# Editing a nanobody against an Acidobacteriota response regulatory domain

The starting design is a 124-residue nanobody (VHH) modelled against a response regulatory domain-containing protein from Acidobacteriota.

Target: MESVRVLLVDDEAALLDLLKKYLERLGYEVDACAAPEDAVACFDADPKRYAVVLTDLTLPGMNGEQLLEHMMGRNPALRAIITSGYPYVPRSKNIVFLQKPFLPKMLAEAIGKVVKKPGA

Starting design: QVQLQESGGGLVQAGDSLRLSCAASGRTFNIVIVGWFRQAPGKEREFVAGIDWDDGSTHYADFVKGRFTISRDNVKNTVYLQMNSLKPEDTAVYYCAALWFGTDPDHPGPHLYWGQGTQVTVSS

Backbone model:
């Protein structure tokens, strides 16, 4: 059975702890990073490991878009979701924007659509 | 949109038990998970245990090692942390937190609502 692995990036560690539990309940494997440098290290160890990267646009010392530019340079097929409380227009077809606030099902649907597209 | 109130903390001796409560009020329908975290002086806040609001599935940090049990009373919207075989290293402020997905302009979610914390002190 094919496991879907998600990389979560957000600067609030306790939020990541609980959000990881939620996504795991939905059937995903999840790695969570509170610092963008840890996310880069985790991604660079195996750039094909993640089906999707879910990142907040605003991170300490780094823009989530800059983070994704690095990752997509390493894996051009990478799919990503950017979340923000402010409007944002993705520069790549591989990036889906999810504006806060959103419901749990909206997050689940966004991940599901992103993962299914690569297999087609 | 959600208020959390912890209770049940106190001063106990090593080996004792203590039961913490976290009462949730407000728009509790949007809660996804309630978790307990703790913060000892000079340390970062760390996850202790969590319970899914829908199906009641439980999650525990490795250091718990079966000593703590999380549970929920759906009628009272209250989550409990039963702490057995307490050790001095369990001394901390214990916080409950609710992972909440809802429409709140002040907290564009997902968001955590936090209680005020309850002190647990375990003396040797």

Numbering runs sequentially along each chain and follows no antibody scheme. All structures and binding effects are computed rather than measured.

The nanobody lies across a target helix and a neighbouring loop. Its framework residues Phe37, Phe47 and Trp114 cover the helix around Ala14, Asp17, Leu18 and Lys21. In CDR1, Val32 and Ile33 meet the target's Tyr22, while Asp52, Asp54 and Asp55 of CDR2 form salt bridges with the target's Arg25. CDR3 runs from the helix to the target's Lys100–Leu107 stretch.

Each mutant is built from, and compared with, the best design so far, called the template.

## T103D and H111S

The predicted effect of T103D with H111S is enhanced binding. Both CDR3 positions are peripheral: before and after the edits, 103 only grazes the target's Pro101, and 111 its Leu15. Nearby, the binder's Pro108 gains contact with Pro101, and its Gly109 forms a backbone-to-backbone hydrogen bond with the target's Phe102. The loop may therefore sit better, although neither edit can be credited alone. This mutant becomes the template.

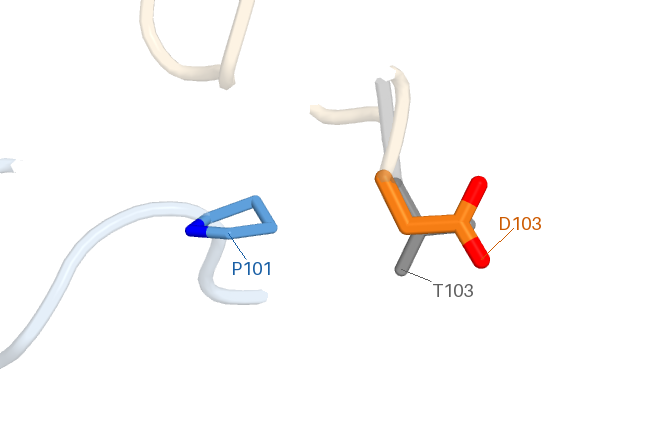
T103D beside the target's Pro101, with the old side chain gray, the new one orange and target residues blue. In every panel, a dashed line is a polar contact in that particular model; a bond that most other predictions lack is treated as absent in the text.

## P110F

In the model, the P110F mutant looks like a far worse binder than the template. Pro110 of CDR3 rests against the target's Phe102, whereas the mutant has no reliable docked position. Phenylalanine is bulkier and lacks proline's backbone constraint, so it may disturb the loop's fit. The template stays.

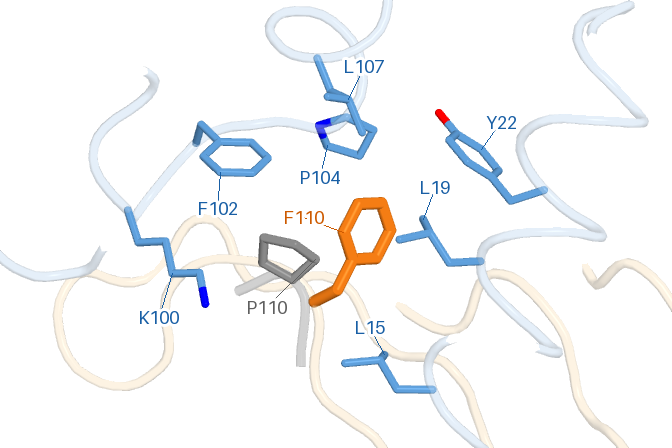
P110F with target residues including Leu15, Leu19, Lys100 and Phe102.

## L99Q

Given L99Q, the mutant is expected to fall far short of the template in binding. Leu99 of CDR3 nestles against the target's Leu18 and Leu19, and with glutamine the model cannot place the binder confidently. A polar amide probably makes a poor substitute for leucine's close, nonpolar fit. Leu99 is retained.

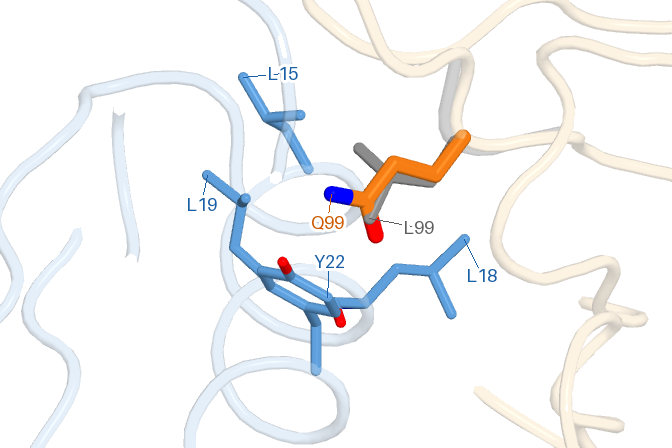
L99Q overlaid on the template's pose, with the target's Leu15, Leu18, Leu19 and Tyr22.

## I33P and G102D

For I33P with G102D, the prediction is greatly reduced binding. Ile33 of CDR1 contacts the target's Leu18, Lys21 and Tyr22, while Gly102 of CDR3 only brushes its Pro101. No dependable pose emerges for the mutant. Proline could distort CDR1, and aspartate could restrict a turn that needs glycine, but their effects cannot be separated. Neither edit is kept.

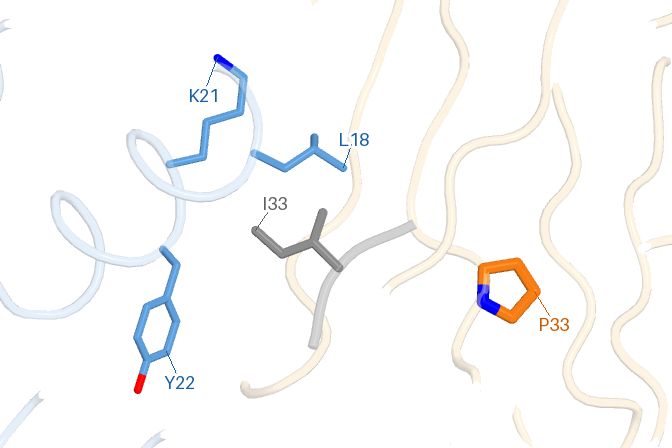
I33P overlaid on the template's pose, with the target's Leu18, Lys21 and Tyr22.

## L112P

The L112P mutant is modelled as a much worse binder than the template. Leu112, late in CDR3, covers the target's Ala14 and Leu15, and the mutant's placement is uncertain. Proline shortens the hydrophobic reach and removes a backbone NH, either of which could explain the loss. The edit is dropped.

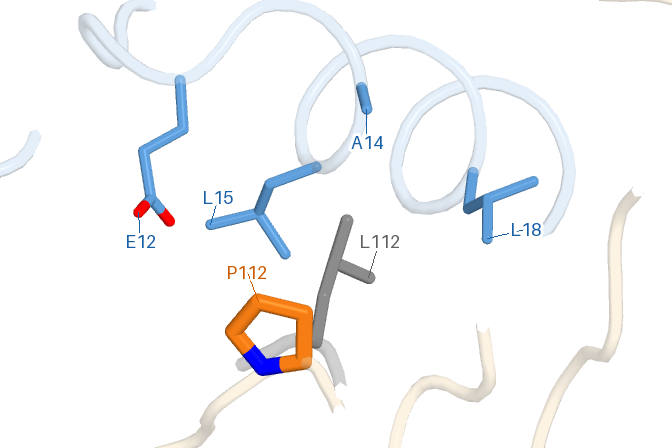
L112P overlaid on the template's pose, with the target's Glu12, Ala14, Leu15 and Leu18.

## L99K

With L99K, binding is expected to fall well below the template's. The model finds no trustworthy arrangement to replace leucine's packing against the target's Leu18 and Leu19. Lysine has a hydrocarbon stem, but its length and charged tip probably suit this nonpolar site poorly. The template is unchanged.

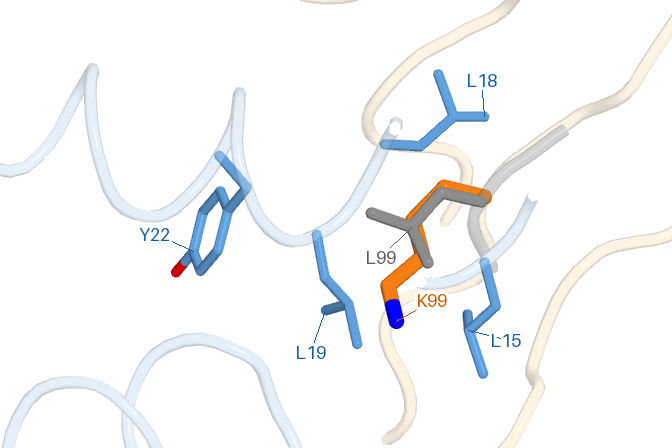
L99K overlaid on the template's pose, with the target's Leu15, Leu18, Leu19 and Tyr22.

## D54N and L99Q

D54N with L99Q is predicted to reduce binding sharply. Asparagine removes the charge that Asp54 of CDR2 pairs with the target's Arg25, and glutamine again replaces the leucine facing its Leu18 and Leu19. The mutant docks without confidence. Because L99Q does this alone, the cost of D54N remains unknown. Both edits are discarded.

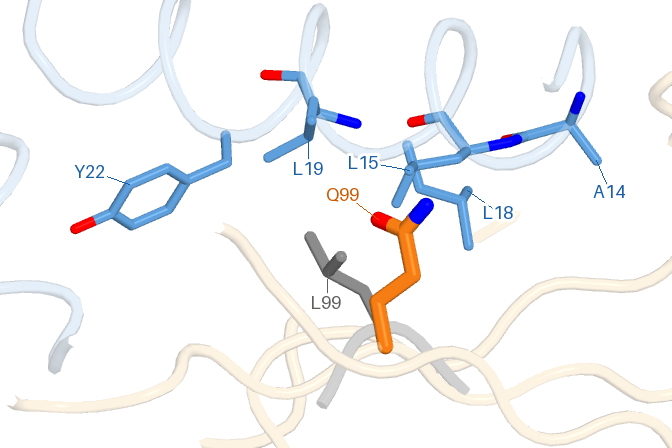
L99Q overlaid on the template's pose, with target residues including Leu18, Leu19 and Tyr22.

## D103L

The D103L mutant looks like neither a better nor a worse binder than the template in the model. The binder's Asp103 skims the target's Pro101, whereas leucine lies against the target's Pro101, Phe102 and Leu103. This added packing brings no clear predicted benefit, which suggests a tolerant position at the rim of the interface. Asp103 stays.

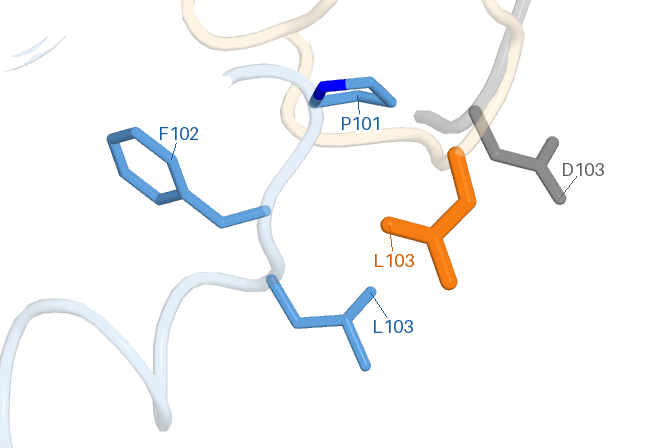
D103L beside the target's Pro101, Phe102 and Leu103.

## L99F

Given L99F, the mutant is expected to bind far less well than the template. Phenylalanine keeps the position facing the target's Leu18 and Leu19 hydrophobic, yet no convincing pose results. Together with glutamine and lysine, this suggests that the site needs leucine's size and branched shape as well as its nonpolar character. The edit is not kept.

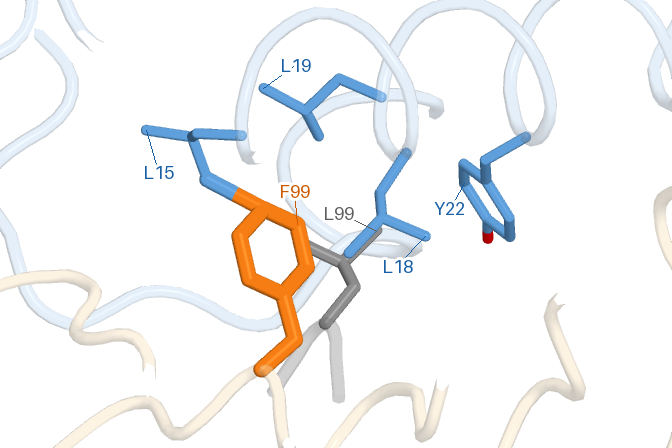
L99F with the target's Leu15, Leu18, Leu19 and Tyr22.

## N30Y

The prediction for N30Y is enhanced binding. Asn30 of CDR1 makes no consistent contact with the target, but tyrosine reaches the target's Leu103. The binder's Asp103 also settles against the target's Pro101. The aromatic ring plausibly covers a hydrophobic surface beyond the reach of the short, polar asparagine. This mutant becomes the template.

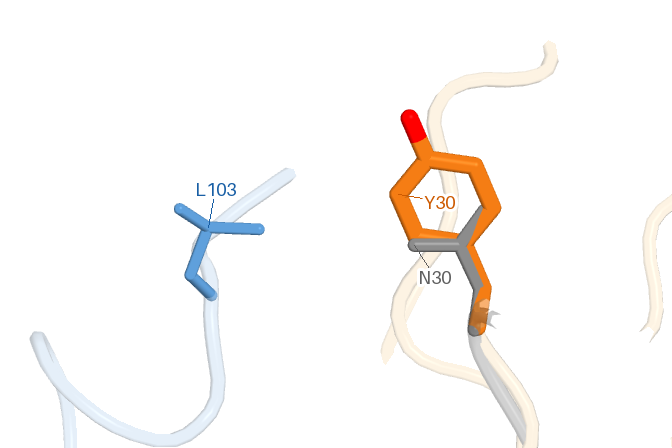
N30Y beside the target's Leu103.

## F101W

The F101W mutant is modelled as a worse binder than the template. Phe101 of CDR3 sits among the target's Leu19, Phe102, Leu103, Pro104 and Leu107. Tryptophan keeps these partners, adds the target's Tyr22 and hydrogen-bonds to the backbone of Phe102, while the binder's Asp103 loses its packing on Pro101. The added contacts do not explain the decline, though the larger ring may crowd the pocket and nudge the loop. Phe101 is retained.

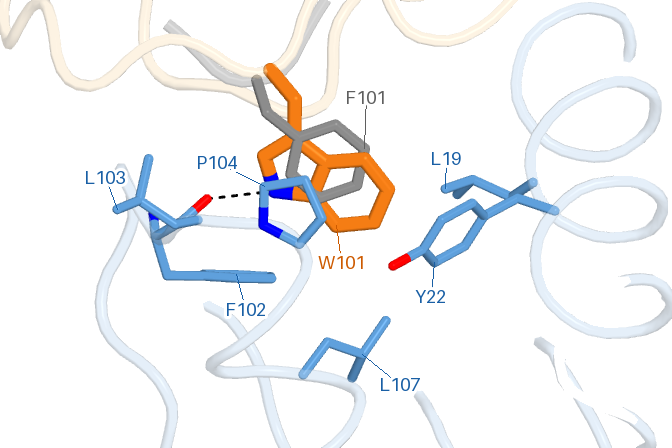
F101W among the target's Leu19, Tyr22, Phe102, Leu103, Pro104 and Leu107.

## D52F

Given D52F, the mutant is expected to surpass the template in binding. Asp52 of CDR2 lies against the target's Arg25 and forms a salt bridge with it. Phenylalanine gives up that bridge but spreads over the target's Lys21, Tyr22 and Arg25, while the binder's Ile33 loses contact with Lys21. The ring probably benefits from the tyrosine and the hydrocarbon stems of the basic residues, and the binder's Asp54 and Asp55 still pair with the arginine. This mutant becomes the template.

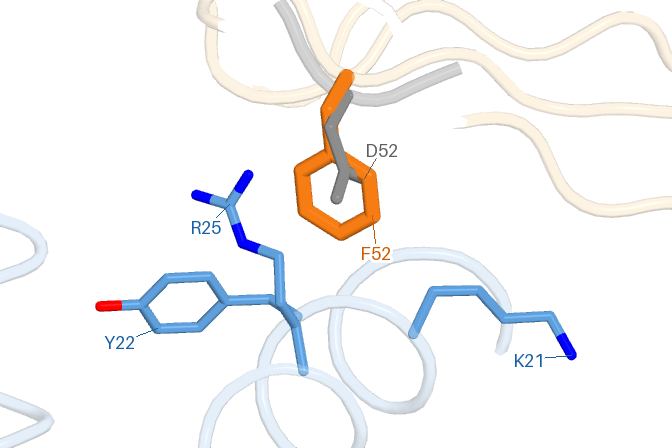
D52F beside the target's Lys21, Tyr22 and Arg25.

## H107K

H107K is predicted to leave binding essentially unchanged. Neither histidine nor lysine at this CDR3 position holds a steady contact with the target, so the added charge has no evident partner. The binder's Leu112 gains contact with the target's Glu12, without apparent benefit. The template stays.

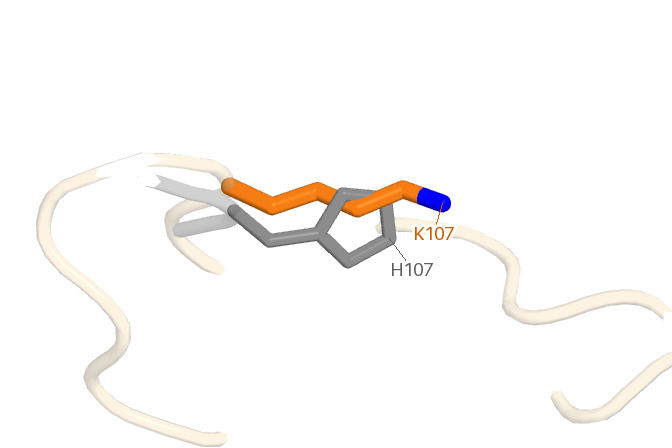
H107K, with no target residue close enough to be drawn.

## G109S and P110G

In the model, the mutant carrying G109S and P110G looks like a worse binder than the template. Position 109 loses its backbone hydrogen bond with the target's Phe102, and serine only grazes the target's Asp56, Tyr86 and Lys100. At 110, glycine trades proline's packing on Phe102 for a backbone hydrogen bond to Lys100.

The binder also shifts. Its Tyr30 gains the target's Pro101 and Phe102, and its Phe101 forms a backbone hydrogen bond with Phe102. However, its Ile33, Phe37 and Phe101 lose the target's Tyr22, Asp17 and Leu103, respectively. The Gly–Pro pair probably holds the loop in register, but the two edits are not separated here. Neither is kept.

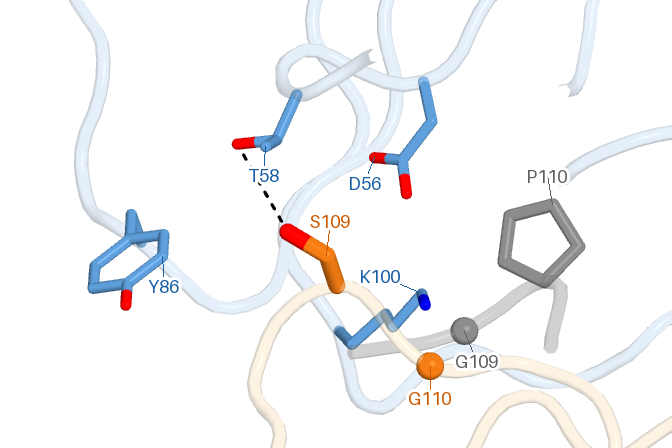
G109S and P110G with the target's Asp56, Thr58, Tyr86 and Lys100, the template overlaid on the mutant's pose.

## P110F with Tyr30 and Phe52 present

Given P110F on this later template, the mutant is expected to fall short in binding. This time a pose is obtained. Phenylalanine leaves the target's Phe102 for its Leu15, Leu19, Leu54, Asp56 and Thr83, with a backbone hydrogen bond to Asp56. The binder's Phe29 gains the target's Leu103, and Tyr30 gains Pro101 and Phe102. As in the previous mutant, however, the binder's Ile33, Phe37 and Phe101 lose Tyr22, Asp17 and Leu103. Replacing the proline apparently reseats the binder at a net cost, so Pro110 stays.

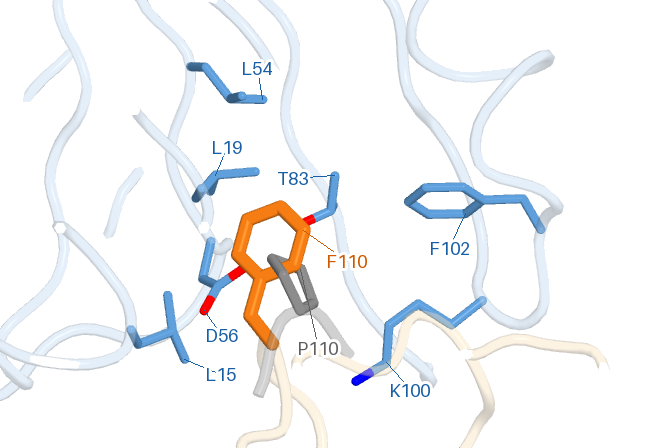
P110F with target residues including Leu15, Leu19, Leu54, Asp56 and Thr83, the template overlaid on the mutant's pose.

## P108G

The predicted effect of P108G is reduced binding. Pro108 of CDR3 leans on the target's Lys100 and Pro101, whereas glycine makes only marginal contact with Lys100. Removing the ring takes away packing surface and probably loosens the loop. The edit is dropped.

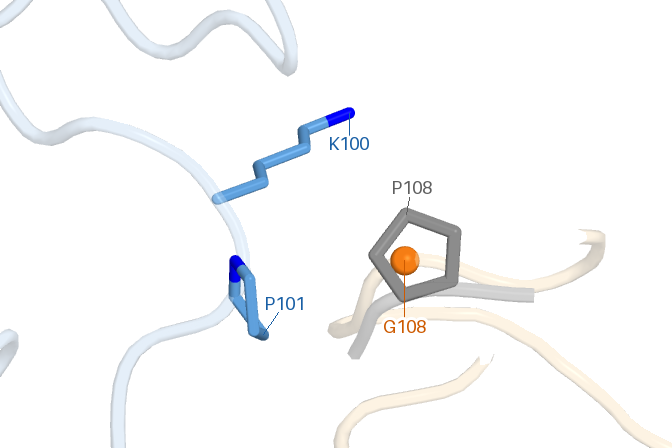
P108G beside the target's Lys100 and Pro101.

## The final design

The best design carries N30Y, D52F, T103D and H111S. It is predicted to bind far better than the starting design, and its interface is modelled with confidence.

Final design: QVQLQESGGGLVQAGDSLRLSCAASGRTFYIVIVGWFRQAPGKEREFVAGIFWDDGSTHYADFVKGRFTISRDNVKNTVYLQMNSLKPEDTAVYYCAALWFGDDPDHPGPSLYWGQGTQVTVSS

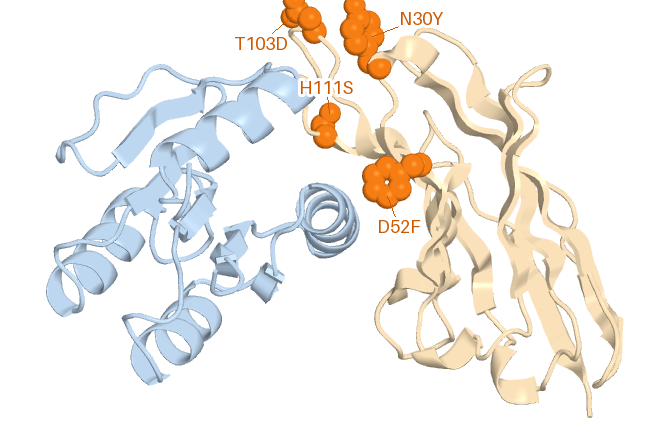
The final complex, with the target pale blue, the binder pale orange and side chains that differ from the start as orange spheres.

## What the target asks of a binder

The predictions favor closely fitted hydrophobic side chains along the target's helix: leucine at binder position 99 against Leu18 and Leu19, and leucine at 112 over Ala14 and Leu15. The binder's Ile33 and framework aromatics extend this surface, although none is tested alone. At binder position 101, phenylalanine suits the pocket between the target's Leu19 and Leu107 better than tryptophan does.

At the edges, the predictions favor aromatic rings. The binder's Phe52 covers the target's Lys21, Tyr22 and Arg25, while its Asp54 and Asp55 supply the salt bridges. Tyrosine is favored at binder position 30, although its contact with the target's Leu103 is not a steady feature of the final model. Along the target's Lys100–Phe102 loop, the preferred binder segment is Pro108–Gly109–Pro110, while binder positions 103 and 107 tolerate the alternatives tried.

The changes to avoid in the binder are polar, charged or aromatic replacements at 99, proline at 112, a larger ring at 101, and loss of either proline at 108 or 110. Added contacts alone do not guarantee better predicted binding, particularly when they displace existing ones.